User: How can a nanobody cover a site where exposed hydrophobic side chains lie among polar groups and backbone, across several strands and their neighbouring loops? The target is an aminomethyltransferase C-terminal domain-containing protein from Bacteroidota.

Target sequence: MPANLPFTKDFTARPILEAQKSAGPSRKLVGFEMIDKGIARHDYEICDKDGNPIGKVTSGTQAPSLGKAIGLGYVQTAFTVIDTEIFIKVRNSLLKAKVVKVPFA

Starting nanobody: EVQLVESGGGLVQAGGSLGLSCSASGLTSTILLMGWYRQAPGKQREFVARIFLEGNTEYADTVKGRFTISRDNAKNTVYLQMNSLKPEDTAVYYCSSFDENIRSYWGQGTLVTVSS

In silico complex, binder last:
């Protein structure tokens, strides 16, 4: 059994590397405010404009002082820039939201 | 006007336990997230634990299984129960919060010293 074979071959380290690859894209916690009317709930899916999944909501609430709802969620790193449009999937609808920074991550 | 005040810090021996609390006052809005961060001398501030409005929690790997975060929404207070303390847990512990007005607040910190 070759001692220096690359990880693309069968040997004892392969299963650990395959498990690490299944973790998916890097995600970061962001805040967001809803542009479309609606409340983001825990575990709702976050999508890009085409409906592709990019993250998940961790919490949301109505913000009376802002006149709109806000929330927190994890999204793929490419969608973390302030003012990026993201979409909260609610049943068969995509509700537009806008990313705001959460400065404690 | 919002103030976060930590309490419960002190000197404790390794293997011991300590409970921290953080009370938020001056609130006019809902807190979506409260958490704890710590900073040891000469090191960067690091995440310890956070709790979301709906009760889900997250922990740094270095404290999982030893620390427990909880909150009392009626009192706007977050707690950090620290068990099995180690000297490397020595730090100033800071409370943080994020509210529905997209604002973040930090406390002034409470010192925890864990002696061997």
């Amino acid at each position: 059994m070759p001692a220096n074979l690359p990880f693309t071959k069968d040997f004892t380290a392969r299963p650990i590397l395959e498990a690490q690859k299944s973790a998916g894209p890097s995600r970061k916690l962001v805040g967001f405010e809803m542009i479309d009317k609606g409340i983001a709930r825990h575990d709702y899916e976050i999508c890009d404009k085409d409906g592709n999944p990019i993250g998940k909501v961790t919490s949301g609430t109505q913000a009376p002082s802002l006149g709109k709802a806000i929330g927190l969620g994890y999204v793929q790193t490419a969608f973390t820039v302030i003012d990026t449009e993201i979409f909260i999937k609610v049943r068969n609808s995509l509700l537009k939201a806008k990313v705001v920074k959460v400065p404690f991550a | 006007e919002v103030q976060l005040v930590e309490s419960g810090g002190g000197l404790v021996q390794a293997g011991g336990s300590l409970g921290l609390s953080c009370s938020a006052s001056g609130l006019t809005s809902t807190i979506l997230l409260m958490g704890w961060y710590r900073q040891a001398p000469g090191k960067q501030r690091e995440f310890v634990a956070r709790i979301f409005l709906e009760g889900n929690t997250e922990y740094a790997d270095t404290v999982k299984g030893r620390f427990t975060i909880s909150r009392d929404n009626a009192k706007n207070t977050v707690y950090l129960q620290m068990n099995s303390l180690k000297p490397e847990d020595t730090a100033v512990y800071y409370c943080s919060s994020f509210d529905e007005n997209i604002r973040s607040y930090w406390g002034q910190g409470t010192l925890v010293t864990v002696s061997s």

Reply: It has to bury the greasy surface without stranding polar groups. Initially, binder Leu32, Leu33, Phe52 and Phe98 surround target Leu72, while binder Tyr37 and Trp106 meet target Phe104. All structures here are models, and all binding effects are predicted from them rather than measured. Numbering runs sequentially along each chain, not by an antibody scheme.

User: How do R50P, L53H and E100T together rate for binding?

Reply: Beneficial, the prediction says. Binder Thr100 keeps the glutamate's contact with target Ala63 and adds Ile70, while binder positions 50 and 53 only graze the target before and after. Hydrogen bonds also rearrange: binder Glu54 trades target His42 for Ser59 and Gly60, binder Asn56 picks up His42, and binder Tyr37 loses its bond to target Phe104. No single mutation can take the credit, and all three enter the running best.

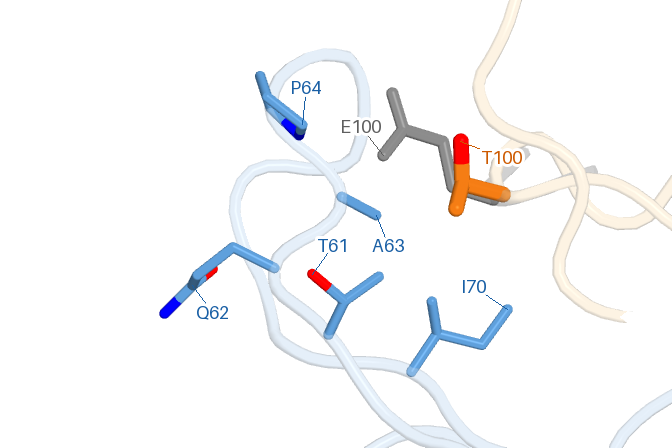
E100T near target Ala63 and Ile70, with the old side chain gray, the new one orange and target residues blue. Each close-up shows one of several predicted models, with close polar atoms joined by dashes; a bond that most other predictions lack is treated as absent in the text.

User: What affinity change is expected from P50Y?

Reply: A large predicted increase. In CDR2, Pro50 merely brushes target Tyr74, whereas Tyr50 rests against target Leu29 and Phe104. The ring probably fills space between these hydrophobic side chains that proline cannot reach. This design becomes the running best.

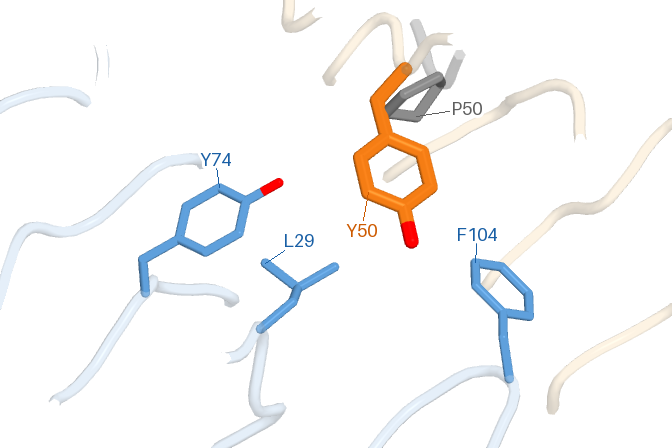
P50Y with target Leu29, Tyr74 and Phe104.

User: Do L32I, S96R and Y105F weaken or strengthen the association?

Reply: They are predicted to weaken it greatly, so they are dropped. Binder Leu32 lies on target Gly60, Ile70, Gly71 and Leu72; binder Ser96 meets target Phe104, which binder Tyr105 skims. The variant cannot be placed reliably, so crowding by arginine is only a guess.

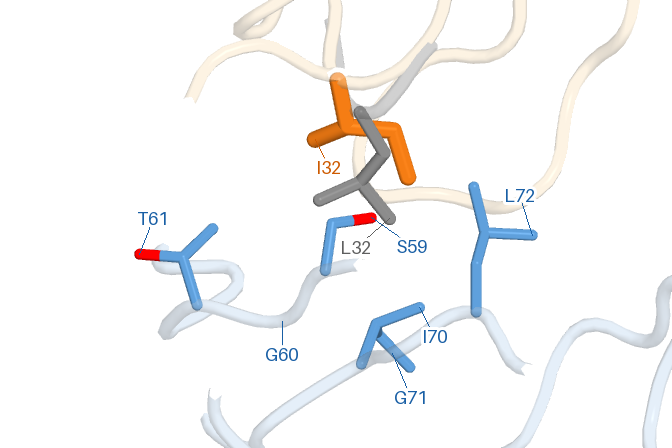
L32I overlaid near target Gly60, Ile70 and Leu72.

User: Would T100D make a stronger or weaker candidate?

Reply: Much weaker, by prediction. Thr100 in CDR3 touches target Ala63, and no dependable pose emerges with aspartate. A charge may be costly to shield from water beside that nonpolar methyl group. Threonine stays.

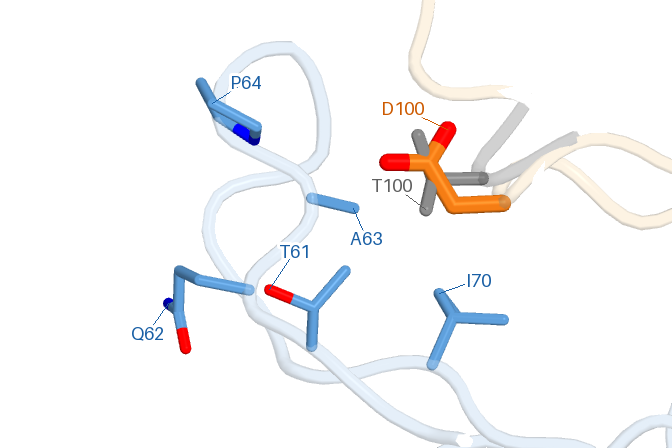
T100D overlaid near target Ala63, Pro64 and Ile70.

User: After E58M, how well does the nanobody bind?

Reply: It is expected to bind far less well. Binder Glu58 lies against target Tyr74. Methionine could in principle do likewise, but the variant's placement is uncertain, and the contacts do not explain the loss.

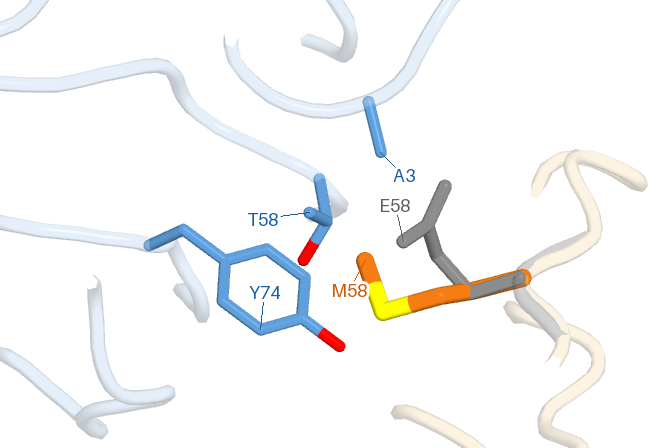
E58M overlaid near target Thr58 and Tyr74.

User: Rate F98L with Y105E as a modification.

Reply: Very harmful to predicted binding. Binder Phe98 contacts target Leu72, Lys101 and Pro103; leucine exchanges Lys101 for Val102 and Phe104. Binder Glu105 loses the tyrosine's faint touch on target Phe104, and binder Leu32 and Ile102 lose target Gly71 and Leu66, respectively. Packing may loosen across the site, though either mutation could be responsible.

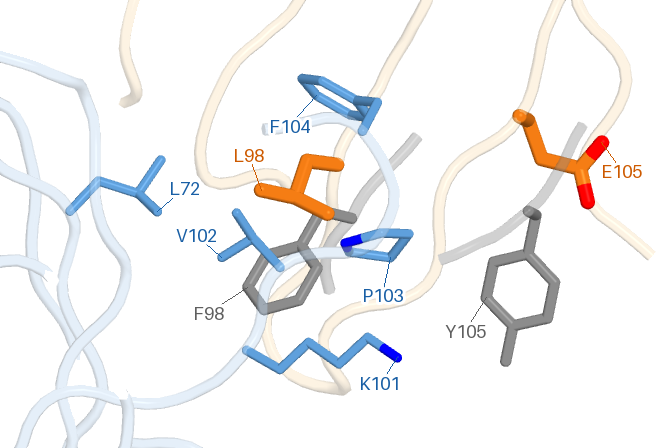
F98L and Y105E with target Leu72, Val102, Pro103 and Phe104.

User: What should Y50R do to affinity?

Reply: A large decrease is predicted. The restored arginine still reaches target Leu29 and hydrogen-bonds to target Tyr74, as binder Glu58 now does too, but it gives up the tyrosine's contact with target Phe104. This suggests that bridging the two hydrophobic residues is worth more than the added hydrogen bonds. Tyr50 stays in the running best.

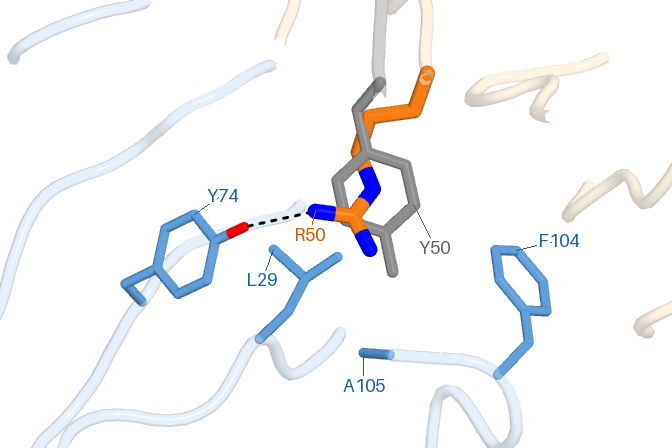
Y50R with target Leu29, Tyr74 and Phe104.

User: Does F98Y strengthen or weaken the association?

Reply: It sharply weakens the modelled association. Binder Phe98 sits against target Leu72 and Pro103, and the tyrosine version finds no convincing arrangement. The only addition is a hydroxyl, which may lack room or a polar partner there.

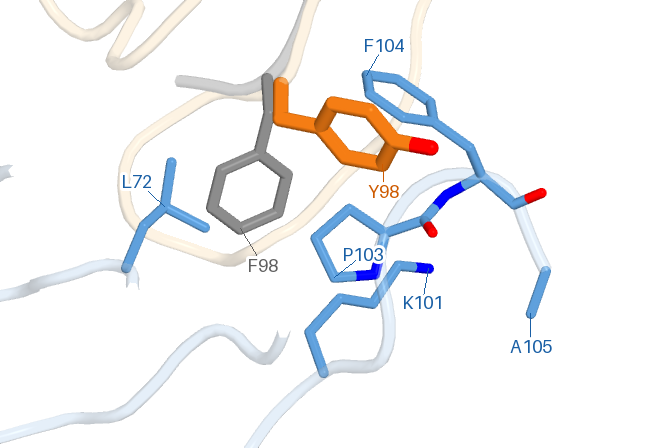
F98Y overlaid near target Leu72, Lys101 and Pro103.

User: Is a design with Y50R and F52Y a stronger or weaker candidate?

Reply: Far weaker, as computed, with no trustworthy pose. Binder Phe52 covers target Leu29, Thr58, Ser59 and Leu72, sharing Leu29 with binder Tyr50. Since Y50R is damaging alone, this says little about F52Y.

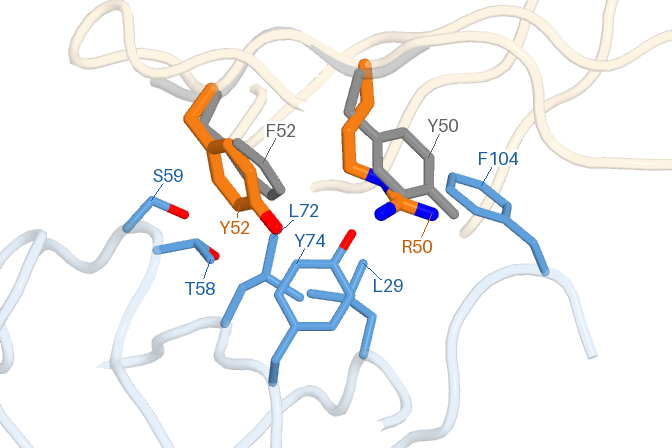
F52Y and Y50R overlaid near target Leu29, Thr58, Leu72 and Phe104.

User: How well does it bind after L32I, L33D and F98I?

Reply: Much less well in the model, and in a different pose. All three original side chains touch target Leu72, and none of their replacements does. Binder Ile32 moves to target Leu29, which binder Ile98 hardly reaches, while binder Asp33 hydrogen-bonds to target Tyr74. Together the mutations appear to dismantle the hydrophobic cluster.

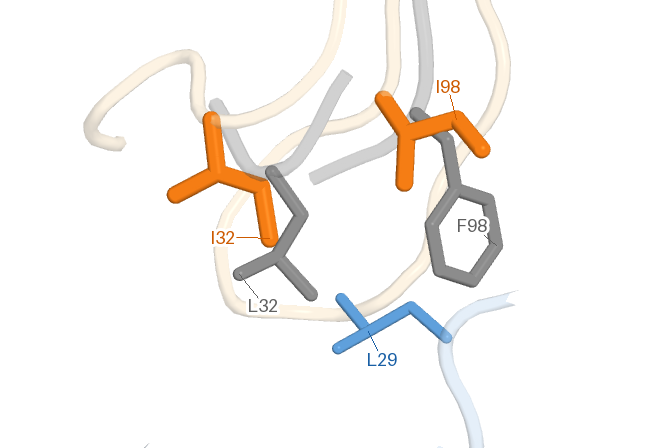
L32I and F98I near target Leu29, with the old binder superimposed.

User: How do F98E and S104L rate?

Reply: Strongly harmful, according to the prediction. Binder Phe98 lies on target Leu72 and Pro103, and binder Ser104 on target Phe104; their replacements cannot be located with confidence. Burying a carboxylate is a plausible penalty, though the bulkier leucine may contribute.

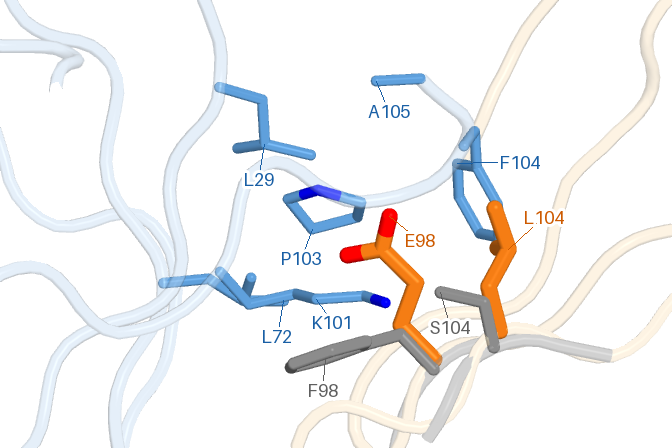
F98E and S104L overlaid near target Leu72, Pro103 and Phe104.

User: What is the expected affinity change for F98M?

Reply: A steep computed decrease, with no settled pose. Methionine remains hydrophobic, so the target surface around Leu72 and Pro103 seems to favor phenylalanine's flat, rigid shape as well as its greasiness.

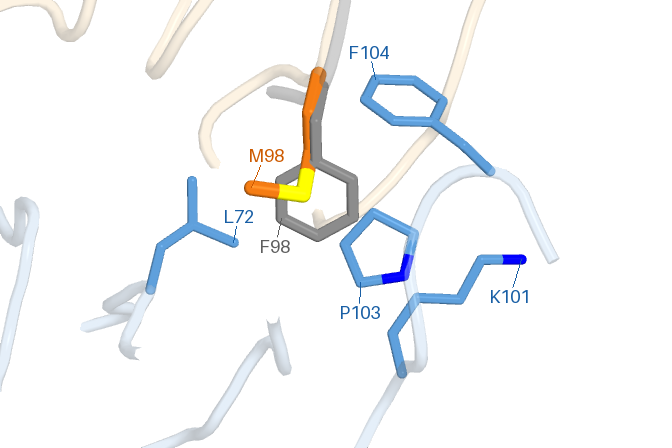
F98M overlaid near target Leu72, Lys101 and Pro103.

User: Do L32S, T100I and N101Y tighten or loosen the association?

Reply: They are predicted to loosen it severely. In the running best, Leu32 covers target Ile70 and Leu72, Thr100 meets target Ala63, and Asn101 hydrogen-bonds to target Ser65. The new contacts are uncertain. Losing the leucine's bulk or the asparagine's bond could matter, but the effects cannot be separated.

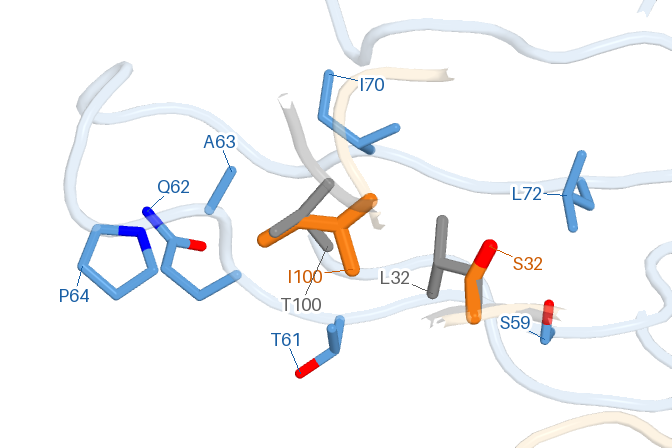
L32S and T100I overlaid near target Ala63, Ile70 and Leu72.

User: Would Y50F, N56Y and Y105I give a stronger or weaker candidate?

Reply: A much weaker one is predicted, with no reliable placement. Binder Asn56 hydrogen-bonds to target His42 and the Thr58 backbone, an arrangement tyrosine probably cannot copy. Binder position 50 also loses its hydroxyl and position 105 its ring, so the cause remains open.

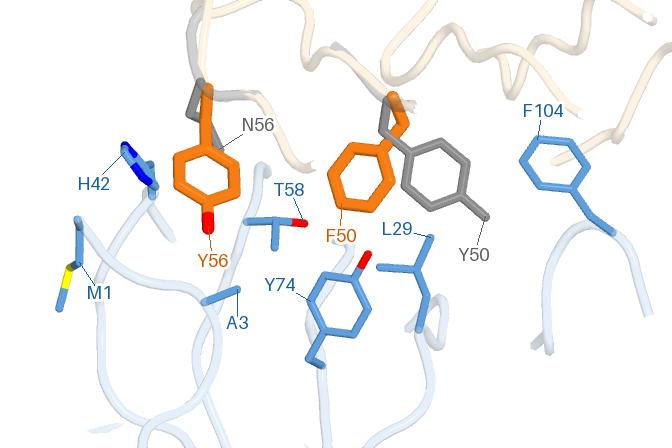
N56Y and Y50F overlaid near target Leu29, His42, Thr58 and Phe104.

User: After L32R and L33T, how is binding?

Reply: Far poorer, by prediction. Both CDR1 leucines touch target Leu72, and Leu33 also reaches target Phe104. No clear pose replaces this one, and charged or smaller polar side chains presumably suit that patch badly.

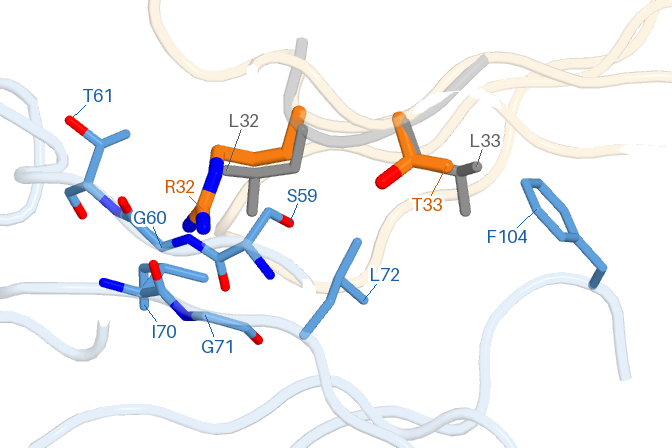
L32R and L33T overlaid near target Ile70, Leu72 and Phe104.

User: Rate the combination L32W, F52I and F98M.

Reply: Very harmful to modelled binding. Binder Trp32 spreads onto target Thr61, but binder residues 52 and 98 both let go of target Leu72. The pose shifts, bringing binder Phe47 onto target Leu29 and Phe104 while separating binder Asn56 from target His42. The new contacts apparently fail to compensate, and F98M is already costly alone.

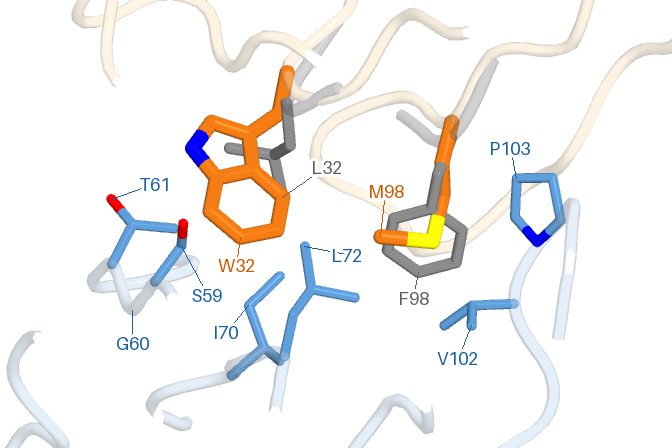
L32W and F98M near target Thr61, Leu72 and Pro103, with the old binder superimposed.

User: What affinity change is expected from H53L with Y105H?

Reply: A predicted increase. Binder His53 only skims target Ser59, Gly60 and Thr61, whereas Leu53 settles against Thr61, perhaps using its methyl group. Binder His105 makes no lasting contact, where tyrosine grazes target Phe104. The leucine offers the more visible explanation, but neither mutation is isolated. Both join the running best.

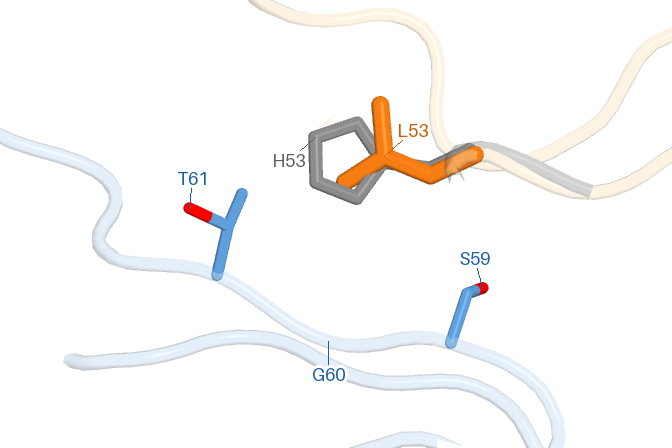
H53L with target Ser59, Gly60 and Thr61.

User: Does S97D weaken or strengthen the association?

Reply: It is expected to weaken it greatly. Binder Ser97 has only marginal contact with target Phe104, and the variant's pose is unresolved, so contacts explain little. The charge might disturb the base of CDR3.

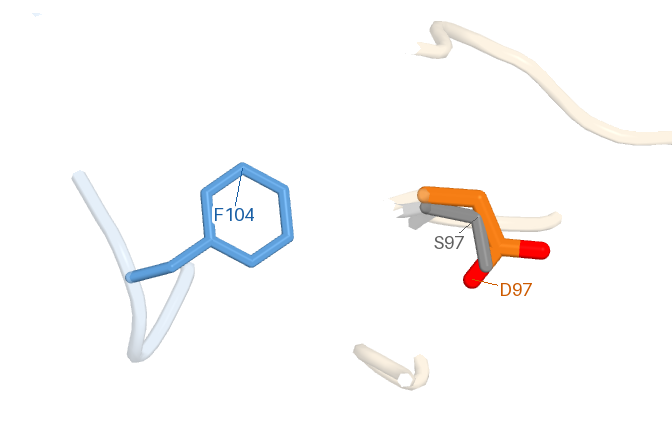
S97D overlaid near target Phe104.

User: Would Y50L with N56D be a stronger or weaker candidate?

Reply: Much weaker in the prediction, without a credible pose. The binder loses the ring spanning target Leu29 and Phe104, along with the amide that bonds to target His42 and Thr58. Leucine is shorter and aspartate's charged side chain cannot donate hydrogen bonds, so either could be at fault.

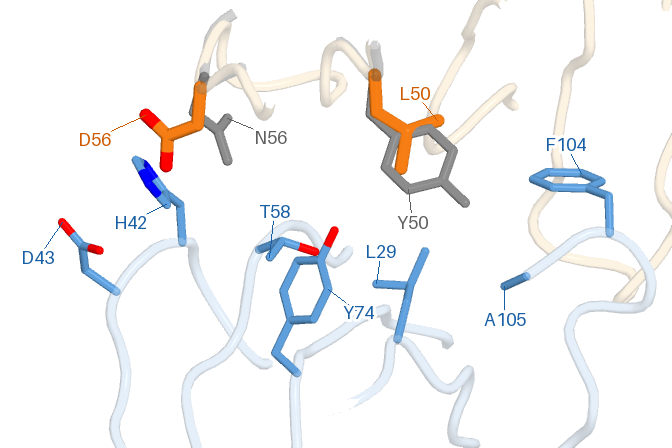
Y50L and N56D overlaid near target Leu29, His42, Thr58 and Phe104.

User: Which design is best overall?

Reply: The one carrying R50Y, E100T and Y105H relative to the start, with position 53 back at its original leucine. Its predicted binding is far better than the starting nanobody's, and its interface is modelled with confidence.

Final sequence: EVQLVESGGGLVQAGGSLGLSCSASGLTSTILLMGWYRQAPGKQREFVAYIFLEGNTEYADTVKGRFTISRDNAKNTVYLQMNSLKPEDTAVYYCSSFDTNIRSHWGQGTLVTVSS

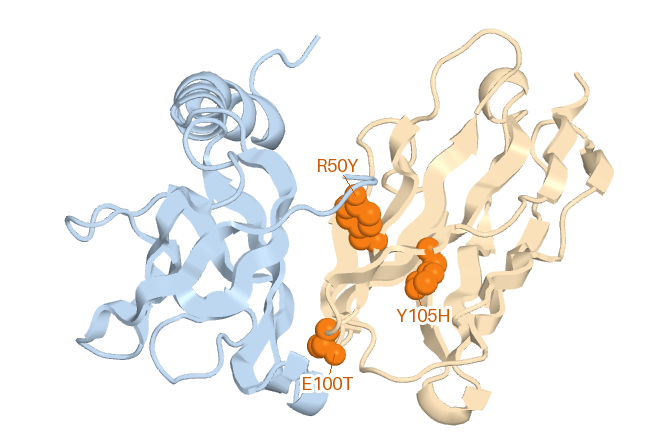
The whole final complex, with the target pale blue, the binder pale orange and side chains that differ from the start as orange spheres.

User: What does this target want from a binder?

Reply: The predictions favor closely fitted hydrophobic cover over target Leu29, Ile70, Leu72 and Phe104. On the binder, single mutations give the clearest preferences: tyrosine over proline or arginine at 50, phenylalanine over tyrosine or methionine at 98, threonine over aspartate at 100, and glutamate over methionine at 58.

Binder Leu32, Leu33 and Phe52 complete the nonpolar centre, while Asn56 and Asn101 supply neutral amides for hydrogen bonds around it, although these positions change only in combinations. Binder Tyr37, Ile102 and Trp106 add packing but are never varied.

The predictions argue against aspartate at binder positions 97 and 100, against charging or reshaping the central cluster, and against trading aromatic packing at position 50 for extra hydrogen bonds.